# Reading a nanobody's interface with acylphosphatase

Near the end of one helix in acylphosphatase from the Patescibacteria group sits an asparagine, its amide able both to donate and to accept hydrogen bonds. This enzyme, or possibly one domain of it, was the target for a nanobody.

Target sequence: MLKHINIKIYGNVQGVGFRQAIKAKADSLNITGYTRNIPNGSVYVESEGEEGNLNKLVEWCNDGPETAEVDSVKVEDGQIKEFDDFKAL

Starting nanobody: QVQLQESGGGLVQPGGSLRLSCTASESLLSFNVVGWYRQISGKERELVARINTLDSRTDYSDSVKGRFTITRDNTKNTVYLQMNSLKRGDTAVYYCNAAVYRRHGNNEIWGQGTQVTVSS

Predicted structure:
Amino acid sequence: MLKHINIKIYGNVQGVGFRQAIKAKADSLNITGYTRNIPNGSVYVESEGEEGNLNKLVEWCNDGPETAEVDSVKVEDGQIKEFDDFKAL
Amino acid sequence: QVQLQESGGGLVQPGGSLRLSCTASESLLSFNVVGWYRQISGKERELVARINTLDSRTDYSDSVKGRFTITRDNTKNTVYLQMNSLKRGDTAVYYCNAAVYRRHGNNEIWGQGTQVTVSS
């Protein structure tokens, strides 16, 4: 069943290749959506896919790429938007 | 700030049942593990039961195995502890705990605790 989650990633998470790593991980898990930097220093994700794969993406976001220092990951359910692919914006 | 709100504690006779609830102020998917610990008066806090939030694997202490069941409802951000066949030795303050493990540090959050008293 297709599910939509929003992910907010806080910490030393910008300028460390996080968005590119998220896209690579999402593509490997057949997850669609997007990721972008937020002016407050966090990384934001909207993601749609199979629930088990979304859970794997969230678990991975707790560490992210090697140079990231993640302090917090917050997840909220959202409405389906039917993204066609995953974009790092 | 993430908060854990416990409910369901109380007074019950031996052999009775109680159901504890722990509701998180955010998605359970923000944590790797959510569970219950208890502190019996005069003893250290000990694990009772925990559930992995991603795959629902559970872990129980030997003293409660077969009598207590931990479950979760991600849509309500809530973890439950069904406590059956309660014994006087189960009298304790029960604490909800949520943890996430990261390469650069672990985070752990505790609820305020709810008293369970098993007495005739």
């Amino acid at each position: 069943m297709l599910k939509h989650i929003n992910i907010k990633i806080y910490g030393n998470v910008q300028g460390v290749g996080f968005r590119q790593a998220i896209k690579a991980k999402a593509d490997s898990l057949n997850i669609t959506g997007y990721t972008r930097n937020i002016p407050n220093g966090s990384v934001y994700v909207e993601s749609e896919g199979e629930e088990g794969n979304l859970n794997k993406l969230v678990e991975w976001c707790n560490d992210g790429p090697e140079t990231a220092e993640v302090d917090s990951v917050k997840v909220e359910d959202g409405q389906i938007k039917e993204f066609d692919d995953f974009k790092a914006l | 700030q993430v908060q854990l709100q416990e409910s369901g504690g109380g007074l019950v006779q031996p052999g009775g049942s109680l159901r504890l609830s722990c509701t998180a102020s955010e998605s359970l998917l923000s944590f790797n593990v959510v569970g219950w610990y208890r502190q019996i008066s005069g003893k250290e806090r000990e694990l009772v039961a925990r559930i992995n939030t991603l795959d629902s694997r559970t872990d129980y202490s030997d003293s409660v195995k077969g009598r207590f069941t931990i479950t979760r409802d991600n849509t309500k951000n809530t973890v439950y502890l069904q406590m059956n066949s309660l014994k006087r030795g189960d009298t304790a303050v029960y604490y909800c705990n949520a943890a996430v493990y990261r390469r650069h540090g672990n985070n752990e959050i505790w609820g305020q605790g709810t008293q369970v008293t098993v007495s005739s």

All structures and binding changes here were computed, the latter from a model's assessment of each interface, and none was measured. Each mutant was built from and compared with the parent, meaning the best design so far. Numbering is sequential along each chain and follows no antibody scheme.

## The far end of CDR3

The first substitution was Asn107Gln, which lengthened an amide side chain in the binder's CDR3. The starting design could not be placed reliably on the target, so Asn107 had no known partners. The mutant was predicted to bind far more strongly and became the parent. Gln107 itself made no lasting contact, so any benefit was probably indirect, perhaps through the loop's shape.

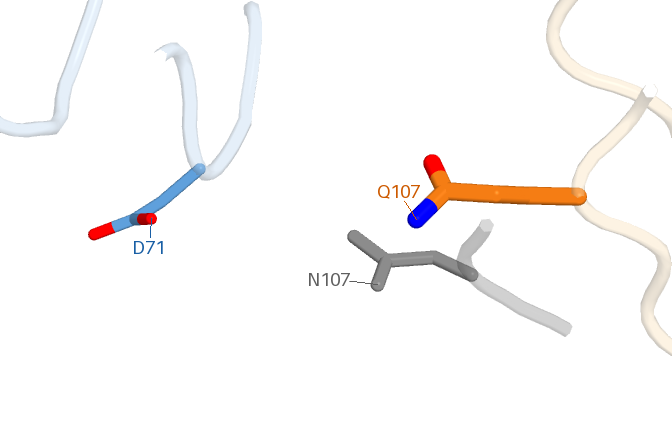
Asn107Gln near target Asp71, with the old side chain gray, the new one orange and target residues blue. Each close-up shows one of several predicted models, with close polar atoms joined by dashes; only those that persist from model to model count as bonds in the text.

His104Arg changed another CDR3 residue that had no consistent partner. This mutant came out ahead in the prediction and was carried forward. Arg104 also stayed clear of the target, while binder Arg102 stopped resting against target Asn62. Added positive charge may suit this acidic surface, but the contacts do not explain the gain.

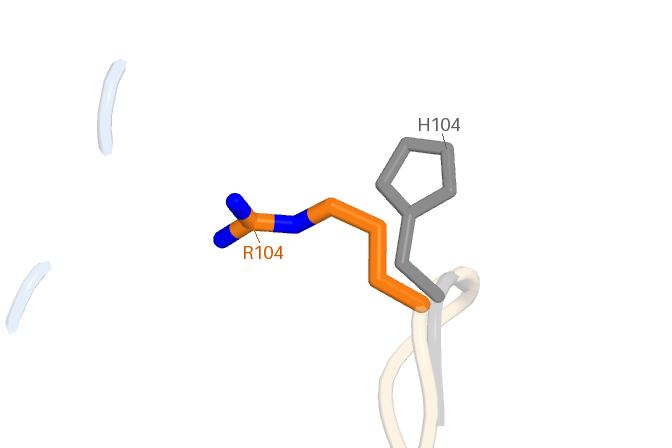
His104Arg, with no target residue close enough to be drawn.

Asn106Asp put a negative charge on the same stretch, where Asn106 had no regular contact either. It was predicted to weaken binding greatly. Asp106 found no partner, but contacts shifted elsewhere. Binder Arg102 and Arg103 gained hydrogen bonds to target Asn62 and Asp63, while binder Leu29 left target Glu76 and Asp77, and binder Asn32 lost its bond to Asn62. The cost may have come from this rearrangement.

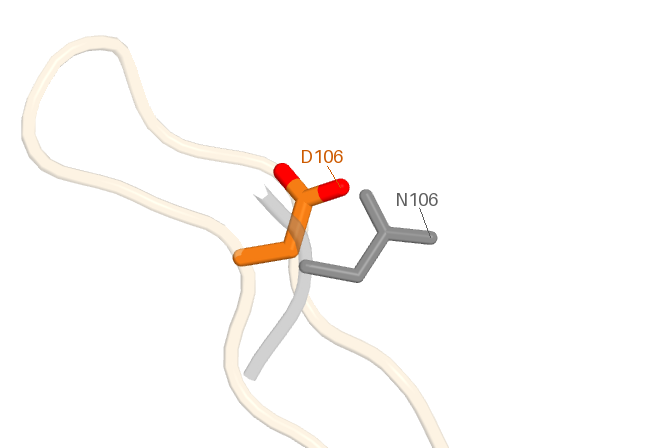
Asn106Asp, with the old binder laid onto the new pose and no target residue near enough to draw.

## CDR1, CDR2 and the target helix

The next mutant paired Asn106Asp with Leu54Ile in CDR2, where the binder's leucine lay against target Lys3, Ile5, Asn55 and Val58. It was a much poorer predicted binder. The pose moved, and Ile54 touched the target's Leu54, Asn55 and Val58. Binder Asn32 and Tyr101 lost hydrogen bonds to target Asn62, as did binder Arg102 to target Val70. Since Asn106Asp had fared badly alone, the isoleucine could not be singled out.

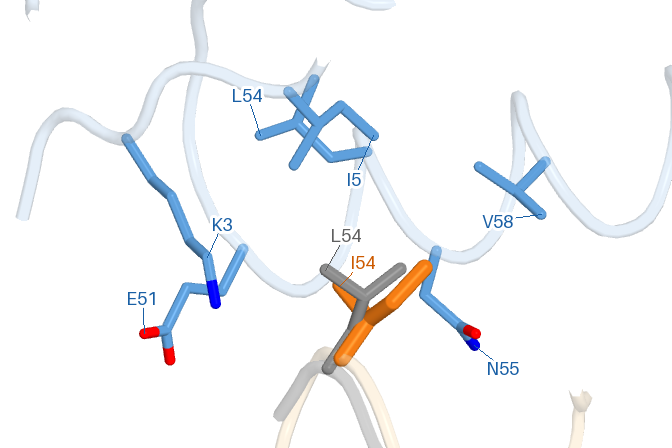
Leu54Ile among the target's Lys3, Ile5, Leu54, Asn55 and Val58.

Asn106Asp was then combined with Ser30Asn in CDR1. The serine leaned on target Lys74 and hydrogen-bonded to the backbone of target Val75. Predicted binding was essentially unchanged, and the parent stayed. Asn30 kept both contacts. Binder Glu26, Ser27 and Leu29 gave up contacts along that strand, while binder Asp55 and Arg102 gained some with the helix. Asn30 may have offset the aspartate, though it was never tested alone.

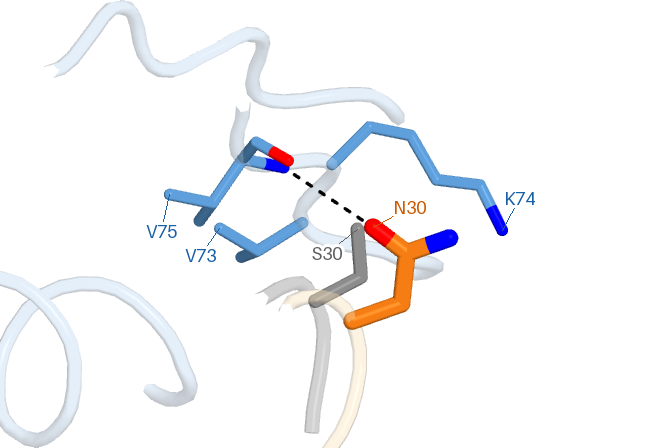
Ser30Asn beside target Val73, Lys74 and Val75.

Asp55Gly in CDR2 came together with Val100Gln in CDR3. The binder's Asp55 only grazed target Glu51, Gly52 and Asn55, and its Val100 sat against target Asn62. The pair fell far behind in the prediction, with no dependable binding position. Either a looser CDR2 or the loss of a compact nonpolar side chain could have been responsible.

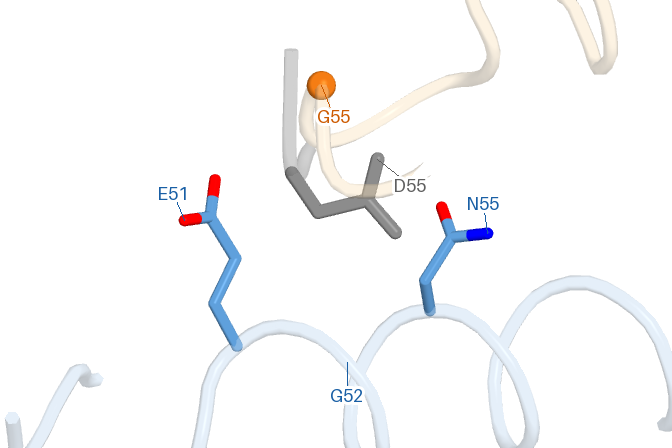
Asp55Gly near target Glu51, Gly52 and Asn55.

Another mutant joined Asp55Gly to Val100Pro, altering the same contacts with both ends of the helix. It too was predicted to bind much more weakly and could not be placed with confidence. Proline restricts the backbone and removes an amide hydrogen, which may have distorted CDR3, but the glycine remained an equal suspect.

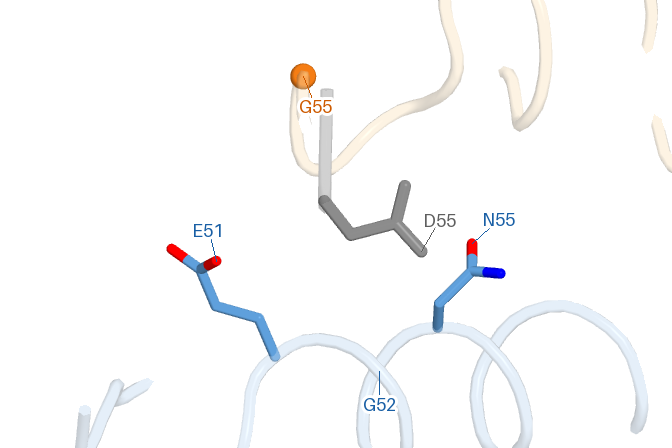
Asp55Gly near target Glu51, Gly52 and Asn55, with the mutant laid onto the parent's pose.

Leu54Ile returned, this time with Leu28Ile in CDR1. Binder Leu28 had no persistent contact, while binder Leu54 still lay against target Lys3, Ile5, Asn55 and Val58. The result was a better predicted binder, and both substitutions entered the parent. Ile28 remained out of contact. Ile54 nestled against the target's Leu54, Asn55 and Val58, its backbone hydrogen-bonded to target Lys3, and binder Asp55 settled onto target Glu51. Isoleucine's branched shape may fit this largely nonpolar patch, although the credit cannot be divided between the substitutions.

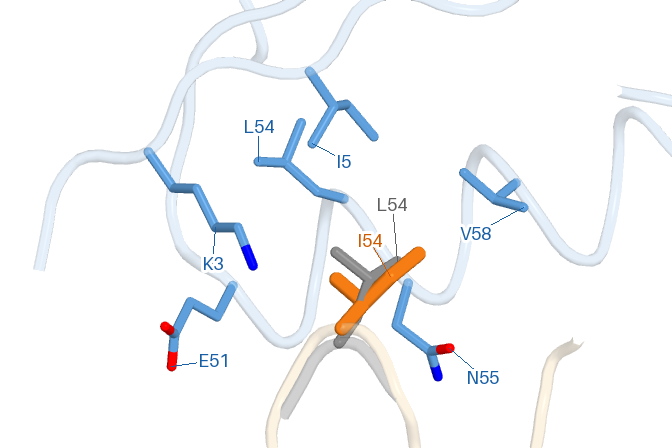
Leu54Ile with the target's Lys3, Ile5, Glu51, Leu54, Asn55 and Val58.

Asp55Gly was now made alone, removing the side chain that rested on target Glu51. The prediction put it far behind the parent. Gly55 only brushed Glu51, which instead met binder Ile54 and formed a salt bridge with framework Arg72. Binder Arg102 gained a bond to target Asn62, but the hydrogen bonds from binder Asn32 to Asn62 and from binder Asn52 to target Asn55 disappeared, as did binder Tyr101's contact with target Glu59. An aspartate beside a glutamate looks unfavorable, yet it may have held CDR2 in shape.

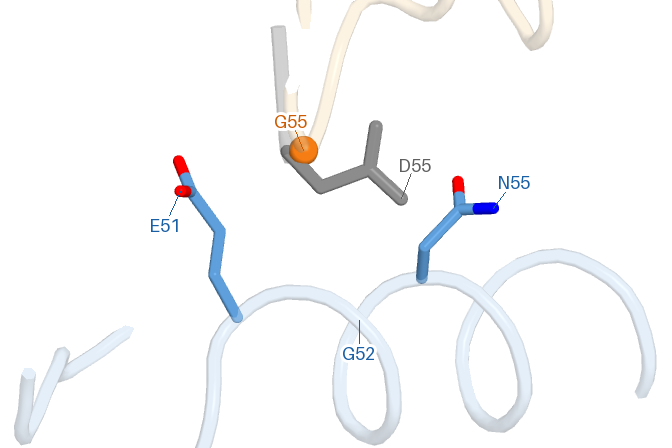
Asp55Gly facing target Glu51, Gly52 and Asn55.

Asn52Glu and Asp55Glu changed CDR2 at the asparagine bonded to target Asn55 and the aspartate touching target Glu51. Together they were predicted to weaken binding severely, and no reliable complex emerged. Long acidic side chains plausibly suit a helix bearing Glu51 and Glu59 poorly, though their separate effects were unknown.

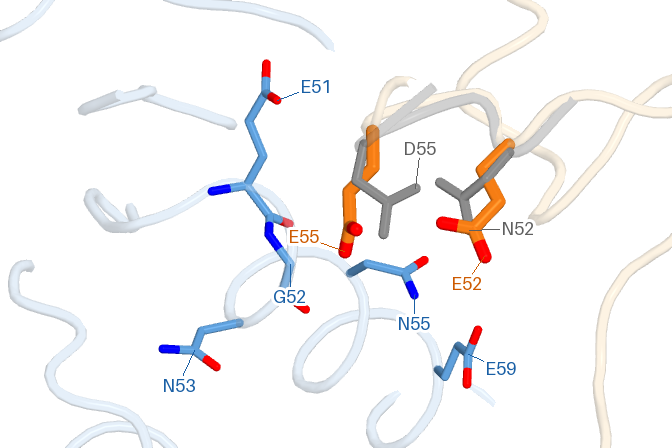
Asn52Glu and Asp55Glu near target Glu51, Asn55 and Glu59, with the mutant laid onto the parent's pose.

Asn52Asp kept the size of the residue bonded to target Asn55 but exchanged its amide for a carboxylate. This also gave a far poorer predicted binder, with an uncertain placement. Aspartate cannot donate a side-chain hydrogen bond and brings negative charge toward target Glu59. Either effect would fit the glutamate mutant as well.

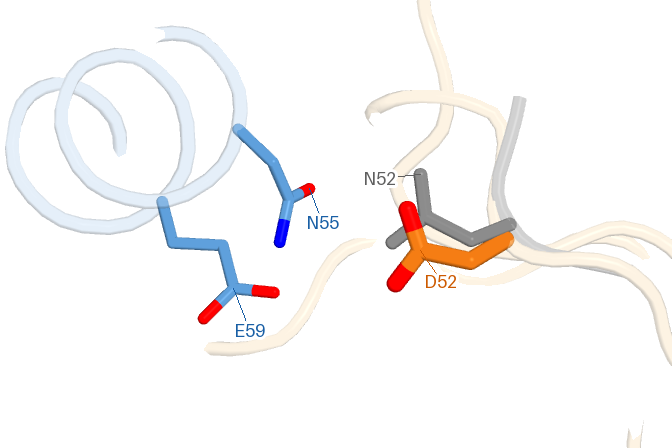
Asn52Asp near target Asn55 and Glu59, with the mutant laid onto the parent's pose.

## The helix end and its flanking contacts

Arg103Lys altered a CDR3 residue that lay against target Asp63 and hydrogen-bonded to it through its own backbone. The prediction hardly moved, and the arginine was retained. Lys103 preserved both contacts, although binder Tyr101 slipped off target Glu59. Any residue of similar length and charge might serve here, since the hydrogen bond did not involve the side chain.

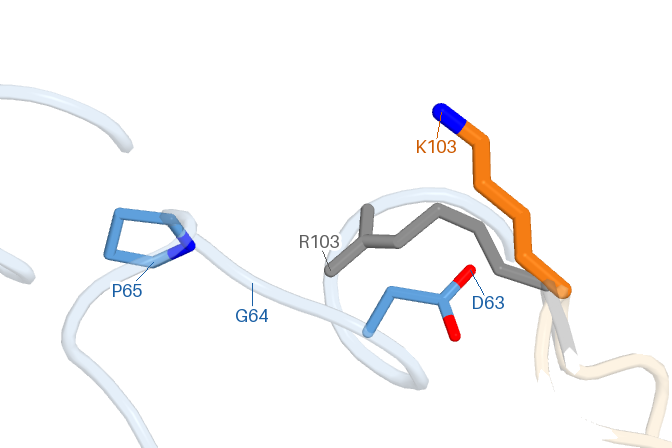
Arg103Lys beside target Asp63, Gly64 and Pro65.

Next door, Arg102Tyr replaced a side chain that hydrogen-bonded to the backbones of target Asn62, Val70 and Asp71. Predicted binding dropped sharply, and the nanobody no longer had a well-defined position. Arginine's guanidinium can donate to several carbonyl oxygens at once, which a tyrosine hydroxyl probably could not reproduce.

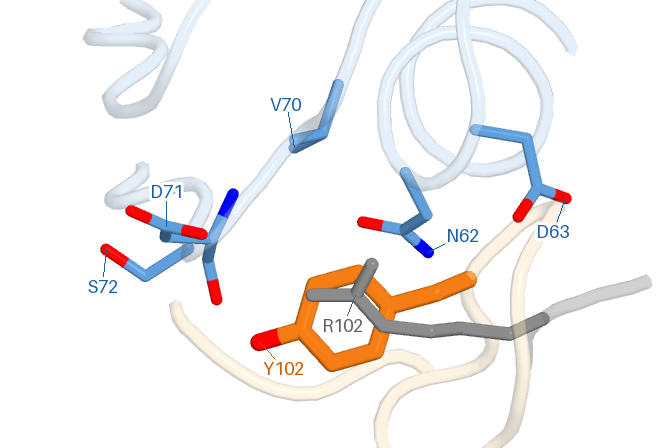
Arg102Tyr near target Asn62, Val70 and Asp71, with the mutant laid onto the parent's pose.

Back in CDR2, Ile54Val took one carbon from the residue that touched the target's Leu54, Asn55 and Val58 and bonded through its backbone to target Lys3. The mutant came out far behind in the prediction and lacked a credible pose. Both leucine and isoleucine had supported a complex, so valine may have been too short to fill the patch.

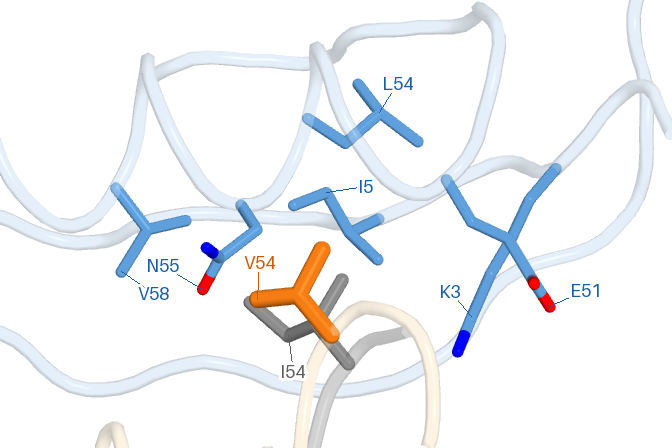
Ile54Val near the target's Lys3, Leu54, Asn55 and Val58, with the mutant laid onto the parent's pose.

Ile54Arg changed that same residue, accompanied by Asn32Tyr at the CDR1 asparagine bonded to target Asn62. The combination was predicted to weaken binding drastically, leaving the arrangement of the complex unresolved. A charged group on a nonpolar patch and a bulky ring in place of a small amide were both plausible causes.

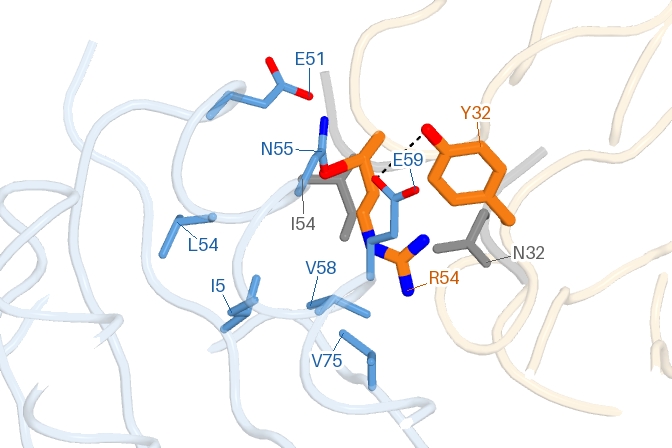
Ile54Arg and Asn32Tyr with the target's Ile5, Leu54, Asn55, Val58, Glu59 and Val75.

Val100Gln was then made by itself, at the valine resting on target Asn62. It proved a much poorer predicted binder. Yet Gln100 kept that contact and added hydrogen bonds to Asn62 and the backbone of target Val73. Binder Arg102 also gained contact with target Val70, while binder Tyr101 left target Glu59. The contacts do not readily explain the loss, though the new bonds may not have repaid the cost of stripping water from an amide.

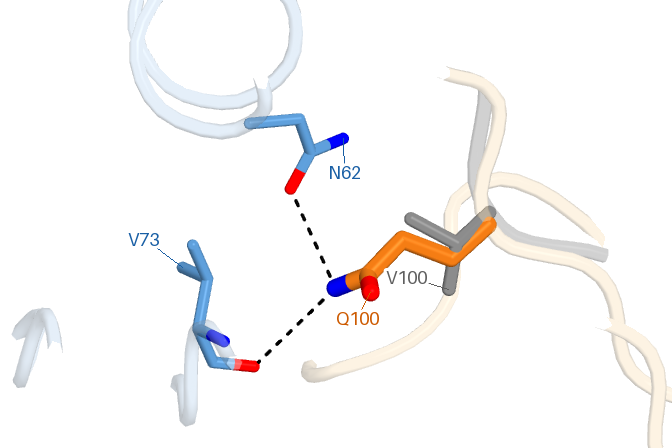
Val100Gln beside target Asn62 and Val73.

Leu29Ser shortened the CDR1 side chain that lay along target Val75, Glu76 and Asp77. A large loss of binding was predicted, and no trustworthy pose remained. Leucine can cover a strand's backbone and the nonpolar stems of its acidic residues, whereas serine was probably too small and polar.

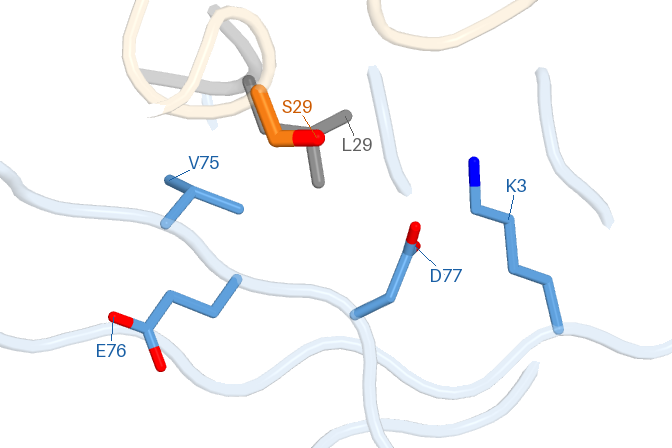
Leu29Ser near target Val75, Glu76 and Asp77, with the mutant laid onto the parent's pose.

Arg102Lys kept the positive charge of the residue bonded to the backbones of target Asn62, Val70 and Asp71. It finished far behind the parent in the prediction. Lys102 still reached Val70 and Asp71 but not Asn62, and binder Ser30 and Tyr101 came off target Lys74 and Glu59, respectively. Taken with the tyrosine result, this suggested that arginine's broad tip was needed to bridge helix and strand.

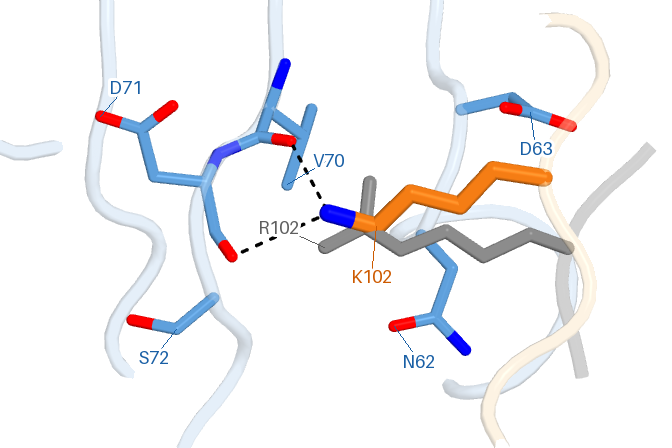
Arg102Lys with target Asn62, Val70 and Asp71.

Tyr101Arg replaced a CDR3 ring that lay on target Glu59, at a position whose backbone bonded to target Asn62. The substitution was predicted to weaken binding. Arg101 only skimmed Asn62 and formed no salt bridge with Glu59. Binder Arg103 gained bonds to the backbones of target Asp63, Pro65 and Ala68, but binder Asn32 lost its bond to Asn62 and binder Arg102 its bond to target Val70. The ring may have helped keep those neighbors aligned.

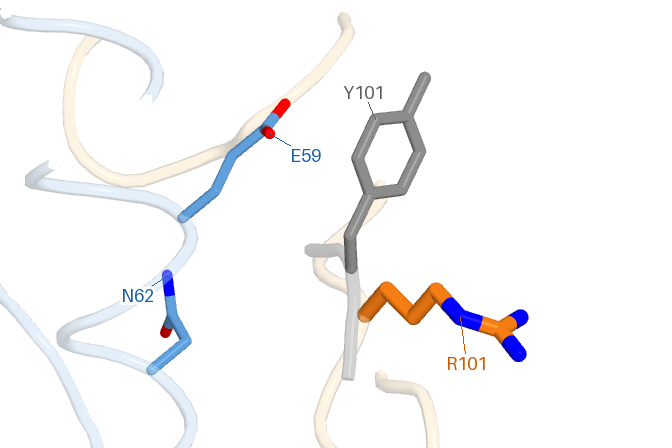
Tyr101Arg near target Glu59 and Asn62.

## The interface as a whole

The best design carried Leu28Ile, Leu54Ile, His104Arg and Asn107Gln. It had a confidently modelled interface and was a far better predicted binder than the starting nanobody, although only Ile54 among the new residues consistently touched the target.

Final nanobody: QVQLQESGGGLVQPGGSLRLSCTASESILSFNVVGWYRQISGKERELVARINTIDSRTDYSDSVKGRFTITRDNTKNTVYLQMNSLKRGDTAVYYCNAAVYRRRGNQEIWGQGTQVTVSS

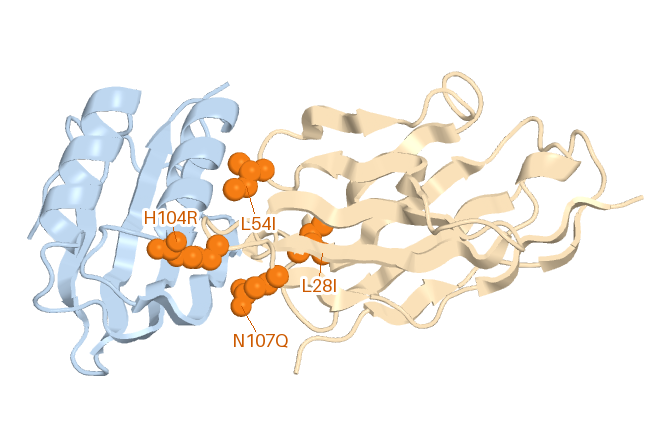
The final complex, with the target pale blue, the binder pale orange and side chains that differ from the start as orange spheres.

The predictions favor a binder that surrounds target Asn62. That meant a compact valine at binder position 100, tyrosine at 101, and specifically arginine at 102, tying the helix to the backbone of target Val70 and Asp71. Binder Asn32 also bonded to Asn62, and every mutant that visibly lost this bond came out behind in the prediction. Position 103 accepted arginine or lysine beside target Asp63.

On the flanks, they favor substantial aliphatic side chains: isoleucine or leucine at binder position 54, against target Val58 and its neighbors, and leucine at 29, along target Val75 to Asp77. Small polar residues completed the fit, with binder Ser27 and Ser30 bonding to the Val75 backbone, a neutral Asn52 facing target Asn55, and Asp55 against target Glu51. Binder Glu26 paired with target Lys74.

They argue against shrinking binder residues 29 or 54, placing an acid at 52 or glycine at 55, and putting glutamine at 100. Aspartate at 106 was at best tolerated. Extra hydrogen bonds or a new salt bridge did not by themselves make a better predicted binder.